Designing a nanobody against a bacterial phosphoribosylpyrophosphate synthetase

The target is a bacterial protein listed as phosphoribosylpyrophosphate synthetase, and the sequence used may be just one domain of it. The site combines a helix near its N-terminus with neighboring loops and strands, offering both hydrophobic and polar side chains.

Target sequence: MGKYTSLSEAINDLTKKGYTYNFNMKEEFIECAEQNCQLQPDEFNIDEKHRFQEMSDVDNESVLYAISSKDGKIKGLLVNAYGIYADYASFKLVQKLNRPER

Starting nanobody: QVQLVQSGGGLVQAGGSLRLSCAASVRLSSIIQMGWYRQAPGKQRELVADIFFDGVTNYADSGKGRFTISRDNAKNTVYLQMNRLKPEDTAVYYCHARTPGGREPDAWGQGTQVTVSS

Predicted starting complex, target first:
Amino acid sequence: MGKYTSLSEAINDLTKKGYTYNFNMKEEFIECAEQNCQLQPDEFNIDEKHRFQEMSDVDNESVLYAISSKDGKIKGLLVNAYGIYADYASFKLVQKLNRPER
Amino acid sequence: QVQLVQSGGGLVQAGGSLRLSCAASVRLSSIIQMGWYRQAPGKQRELVADIFFDGVTNYADSGKGRFTISRDNAKNTVYLQMNRLKPEDTAVYYCHARTPGGREPDAWGQGTQVTVSS
Repeated sequence: MGKYTSLSEAINDLTKKGYTYNFNMKEEFIECAEQNCQLQPDEFNIDEKHRFQEMSDVDNESVLYAISSKDGKIKGLLVNAYGIYADYASFKLVQKLNRPER
Repeated sequence: QVQLVQSGGGLVQAGGSLRLSCAASVRLSSIIQMGWYRQAPGKQRELVADIFFDGVTNYADSGKGRFTISRDNAKNTVYLQMNRLKPEDTAVYYCHARTPGGREPDAWGQGTQVTVSS
């Protein structure tokens, strides 16, 4: 059972908590192109991970990641349709995103 | 890549109204949230209003009660109705869309000038 009932609720709440960057997933790193930042898998933590089945026309879940850089300067969100990134993201990056939280 | 094409804007007297439009190159149901930011000279860009794919809206205090965001899914278009305009609403208004991953996470329209004369 997740903390949020909808993707919009989660995005609004996490944005208020300072997750204001909007990340995109590239082959080997995540990127916020508007702010000219890139984070390698070993340069960020996944603070929260939430699943939703709200985006129409897709059988898969959408996954929302709340991410902070290890240097503490960057907090942001990555929205990923489950499985979409497997086509072009490196194994190392995909494994980082799929790790259970400790 | 999502393309956003803005229309509307222009010069209006204080107390007047304008309607801004922003057409997306994809279905609105595939866009997480879409809306408007504005930037006046010498100021930072600020959120004006946005709407999520599920209909949830956010409004900045500066336009609350005067501005209304809406959408027409059949036309892939989001509208900002701005009523009772004030000179302090003068700015360049930018349409913005946040999309799910695998693409650029942000798309921006070209900007349109809104000028409210006293």

Numbering runs sequentially along each chain and follows no antibody scheme. Every structure and binding effect here is computed, and however plausible, none has been measured. Mutations are always in the nanobody, and each design is compared with the reference, the best design so far, which at first is the starting nanobody.

What does S30T/F53V/R98F/P100L do? In CDR1, S30 grazes target M55, while F53 in CDR2 packs against target L7, E54 and M55. In CDR3, R98 hydrogen-bonds to target N22 and P100 rests on target M55. The design ranks far lower, with no reliable binding pose. Shrinking one aromatic contact while removing a hydrogen bond may cost too much, but the four effects cannot be separated.

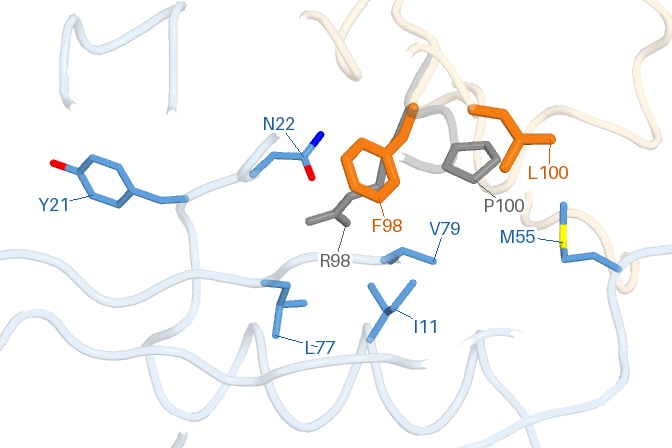
P100L and R98F near target I11, N22, M55 and V79, with old side chains in gray, new ones in orange and target residues in blue. Only one of the repeated predictions is pictured each time, with dashes for its possible hydrogen bonds; the text goes by what most predictions agree on, which may be fewer bonds.

How does F52L/D106N compare? F52 in CDR2 covers target helix residues S8, I11 and N12, and D106 in CDR3 hydrogen-bonds to target N22 but lies near the like charge of target E34. Predicted affinity is lower. N106 gains hydrogen bonds to target N24 and the F23 backbone, yet L52 packs only on target S8. The pose shifts, breaking the salt bridge from nanobody R27 to target D57, and the lost contacts may outweigh the new ones.

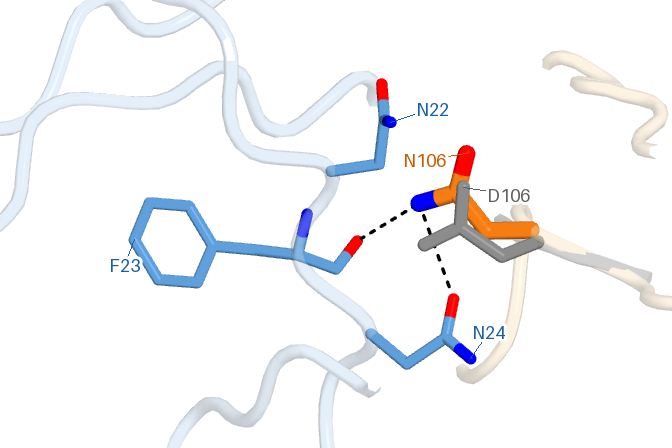
D106N beside target N22, F23 and N24.

What happens with I32G/F52W/G101F/G102F? I32 in CDR1 packs against target L7 and V79, and F52 lies on the helix. The two CDR3 glycines only brush the target, around N24 and Y85. This design comes out far behind in the prediction and cannot be placed with confidence. Glycine strips away a hydrophobic contact, and three enlarged side chains may be hard to fit.

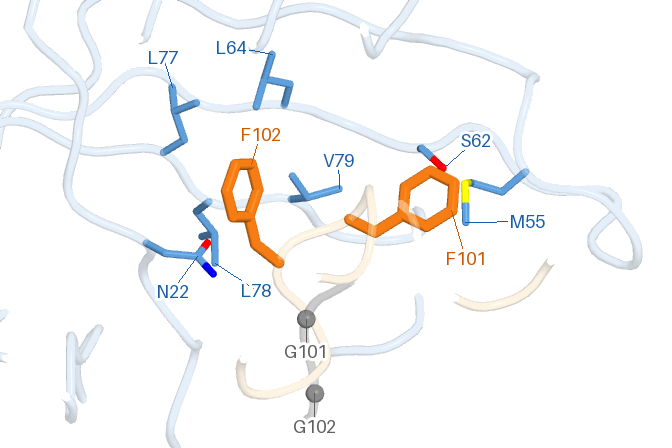
G101F and G102F near target M55, S62, L77 and V79.

Where does F52H/D54A/R98T/P105Q land? Besides the helix packing of F52 and the bond from R98 to target N22, it changes D54 in CDR2, which hydrogen-bonds to target S8 close to the acidic target E54, and P105 in CDR3, which grazes target N24. It is far inferior by the score, and its pose is uncertain. Any relief of charge repulsion probably fails to repay two lost hydrogen-bonding side chains and a more polar ring on the helix.

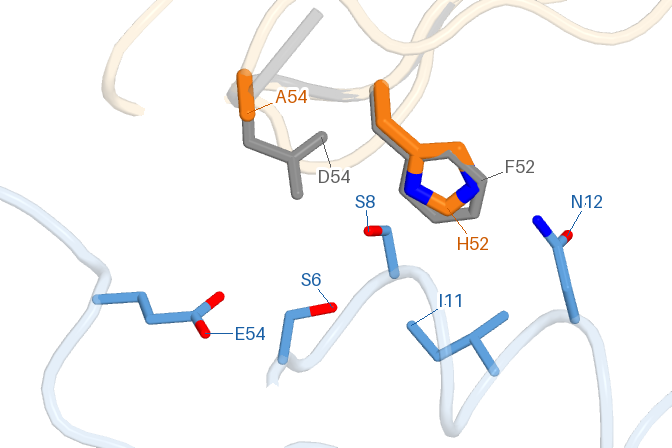
F52H and D54A beside target S8, I11, N12 and E54.

What is the effect of F53D/G101E? F53 sits against target L7, E54 and M55, while G101 lightly touches target N24, V79 and Y85. The design is predicted to bind far more weakly, and no dependable complex emerges. In the reference pose, aspartate would trade hydrophobic packing for a negative charge near target E54, which may be unfavorable in this setting.

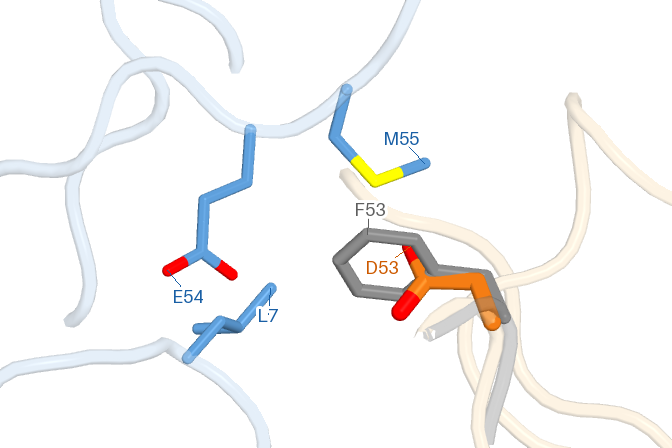
F53D beside target L7, E54 and M55.

How does F52L/F53S/G102F fare? The two CDR2 phenylalanines together span the target helix and the patch at target M55, whereas G102 skims target N24, Y85 and Y88. The design ranks far lower, and its position on the target is unresolved. Shrinking both rings plausibly removes more packing than a new ring in CDR3 can supply.

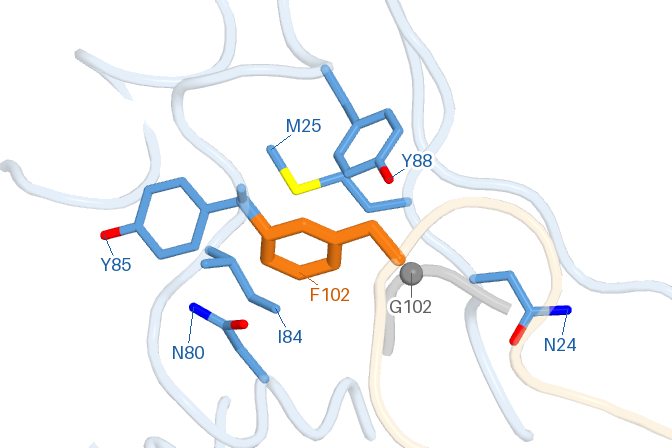
G102F near target N24, I84, Y85 and Y88.

What about F53D/P100V? Both original residues pack against target M55, and F53 also reaches target L7 and E54. This pair comes out behind in the prediction. The pose shifts, with D53 hydrogen-bonding to target S8 and V100 only brushing target L7 and S62. Nanobody D54 loses its own bond to target S8 and the R27 salt bridge disappears, so the new bond seems too little compensation.

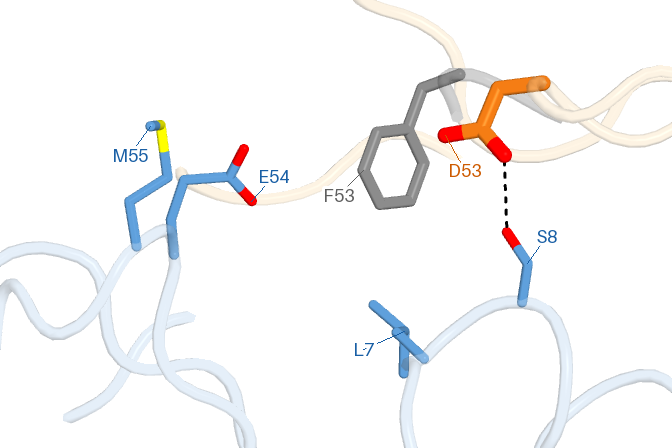
F53D with target L7, S8, E54 and M55.

What follows from I32W/F52L/N58Q? I32 contacts target L7 and V79, F52 covers the helix, and N58 in CDR2 hydrogen-bonds to target N12. Predicted affinity is far lower, with no trustworthy pose. Tryptophan may be too bulky for the space I32 fills, although the other mutations could also loosen the hold on the helix.

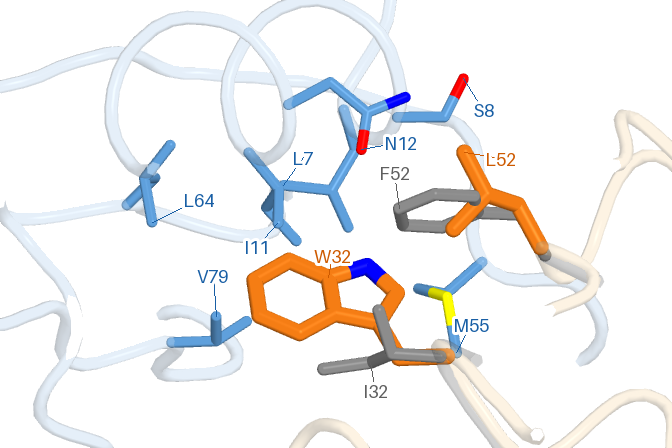
I32W and F52L near target L7, S8, I11, N12 and V79.

How does G101E/D106N perform? G101 has only glancing contacts, including target V79, and D106 bonds to target N22 while sitting near target E34. The design is predicted to bind more tightly and becomes the reference, so both mutations carry forward. N106 packs on target N22 and hydrogen-bonds to target N24 and the F23 backbone. Nanobody framework residues Y37 and Q44 gain bonds to target N22 and Y21, respectively.

E101 hardly touches the target, so the likelier source of the gain is the neutral amide at 106, which removes a repulsion and can donate hydrogen bonds. The same network appeared with F52L/D106N, where helix packing was reduced, but neither design isolates the mutation.

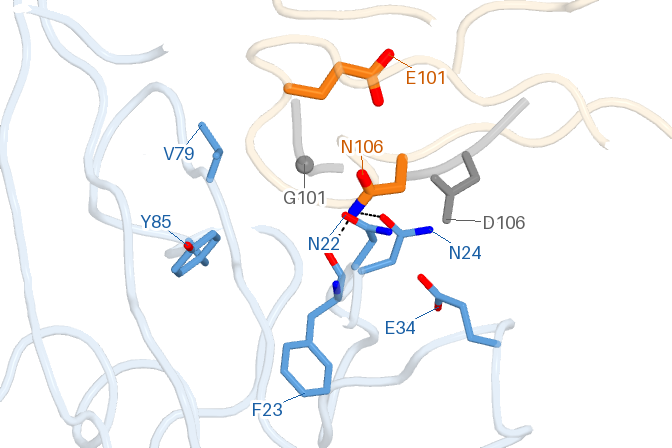
D106N and G101E with target N22, F23, N24, E34 and V79.

What does S30K/R98L/P105L/N106M do to this reference? S30 grazes target D57, R98 bonds to target N22 and packs on target V79, P105 rests on target N24, and N106 holds the target loop from N22 to N24. The result is far inferior by the score and lacks a credible pose. Methionine cannot reproduce the amide's hydrogen bonds, which is one likely contributor.

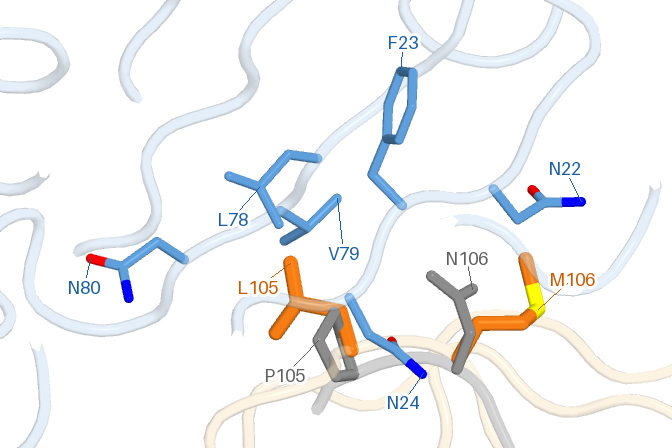
P105L and N106M near target N22, F23, N24 and V79.

Where does D50Y/F52L/F53D rank? In CDR2, D50 has no steady contact, F52 packs on target S8, I11 and N12, and F53 now merely brushes target E54. It ranks higher, and all three mutations pass into the new reference. Y50 hydrogen-bonds to target N12 and packs on target T15, L52 lies against target S8 and N12, and D53 bonds to target S8. Nanobody D54 and N58 give up their bonds to the helix.

F52L and F53D both appeared in losing designs, so context seems to matter. Tyrosine may restore the helix coverage that leucine gives up, and F53 had little packing left to lose.

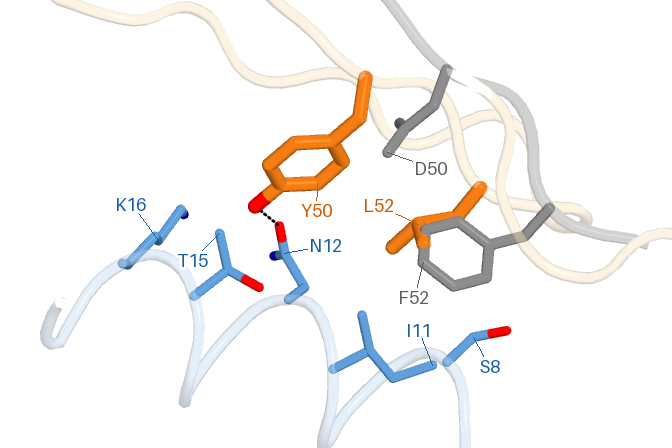
F52L and D50Y along target S8, I11, N12, T15 and K16.

What comes of D54E/R98P/R103I/N106F? D54 now only grazes target S8. In CDR3, R98 bonds to target N22, R103 packs against target Y88, and N106 keeps its loop network. The design is predicted to bind far more weakly, with no settled pose. Phenylalanine forfeits the side-chain hydrogen bonds at 106, and proline may distort the base of CDR3.

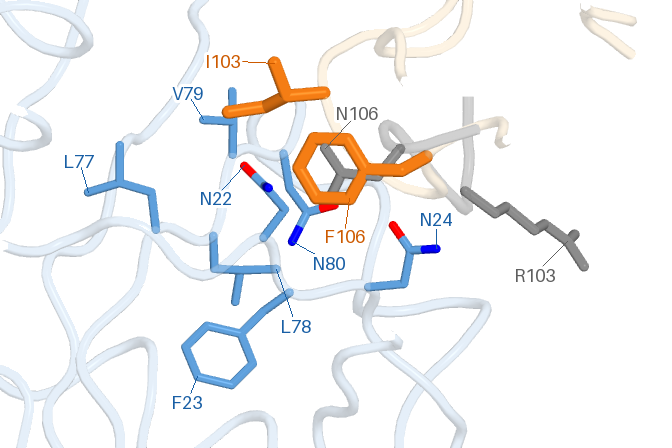
N106F and R103I near target N22, F23, N24 and V79.

How does L52F/R98E turn out? L52 packs on target S8 and N12, and R98 bonds to target N22. It comes out far behind in the prediction, with no convincing placement. Phenylalanine served at 52 earlier, so suspicion falls on the charge reversal at 98, though the ring might also crowd its new neighbor Y50.

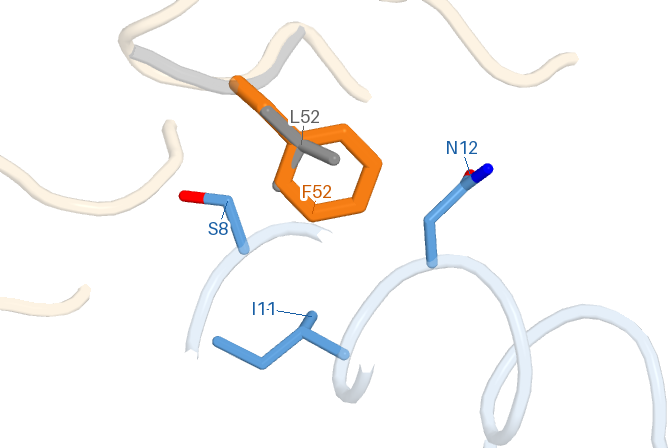
L52F beside target S8, I11 and N12.

What happens with Q33D/E104Y? Q33 in CDR1 lightly touches target I11, while E104 in CDR3 packs on target N24 and forms a salt bridge with target K26. Predicted affinity is far lower, and the arrangement of the complex is uncertain. Tyrosine cannot keep the salt bridge, and aspartate brings a charge near a hydrophobic side chain. Either could be responsible.

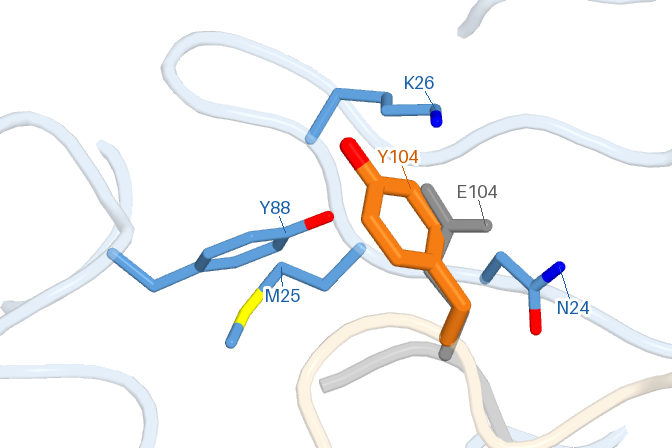
E104Y near target N24, M25, K26 and Y88.

How does Y50F/L52P/R98D/G102A compare? Y50 bonds to target N12 and packs on target T15, L52 lies on the same helix, R98 bonds to target N22, and G102 skims target N80. The design ranks far lower and yields no reliable pose. Losing the tyrosine hydroxyl, straining CDR2 with proline and placing an acid at 98 are all plausible causes.

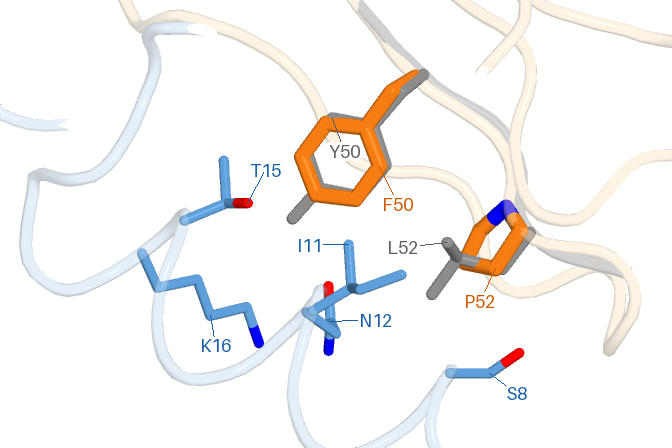
Y50F and L52P along target S8, I11, N12 and T15.

What is the effect of R98M/T99I/P100V/G102L, all in CDR3? R98 bonds to target N22, T99 has no steady contact, P100 brushes target L7, S62, V79 and A81, and G102 grazes target N80. The design is superior by the score and becomes the reference. M98 packs against target I11 and V79, and V100 against target L7 and V79, while I99 and L102 make no lasting contact.

Fuller coverage of this hydrophobic patch probably repays the lost hydrogen bond, and methionine resembles arginine in being long and flexible. Phenylalanine and leucine at 98 appeared in losing designs, but with other mutations, so their own effects remain unknown.

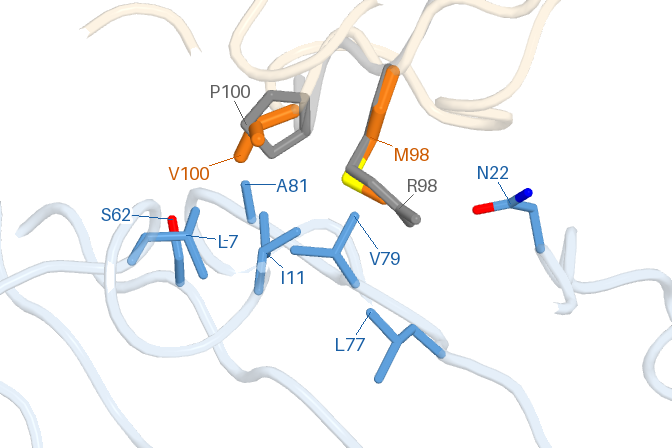
P100V and R98M with target L7, I11, N22 and V79.

This design is the best overall. It carries D50Y/F52L/F53D/R98M/T99I/P100V/G101E/G102L/D106N, has a confidently modelled interface, and is predicted to bind far more tightly than the starting nanobody.

Final nanobody: QVQLVQSGGGLVQAGGSLRLSCAASVRLSSIIQMGWYRQAPGKQRELVAYILDDGVTNYADSGKGRFTISRDNAKNTVYLQMNRLKPEDTAVYYCHAMIVELREPNAWGQGTQVTVSS

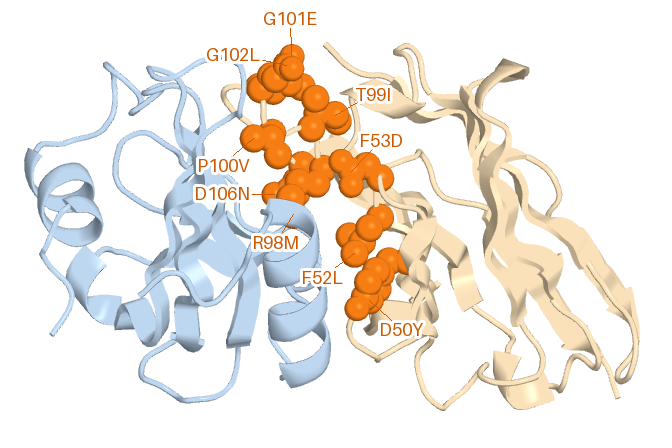
The whole final complex, with the target in pale blue, the nanobody in pale orange and side chains that differ from the start as orange spheres.

The predictions favor a binder that holds three parts of this target. On the helix, they favor tyrosine at nanobody position 50 for target N12 and T15, accompanied by leucine at 52 and a hydrogen-bond acceptor such as D53 for target S8. On the hydrophobic patch of target L7, I11 and V79, they favor the nonpolar side chains of I32, M98 and V100. Along the target loop from T20 to K26, they favor polar partners: a neutral amide at 106, an acid at 104 for target K26, and framework Y37 and Q44.

The predictions argue against acids at 98, hydrophobic replacements for N106, glycine or tryptophan at 32, and shrinking the CDR2 aromatics without adding helix contacts. Every design changes several residues, so these preferences are best read as guidance about combinations.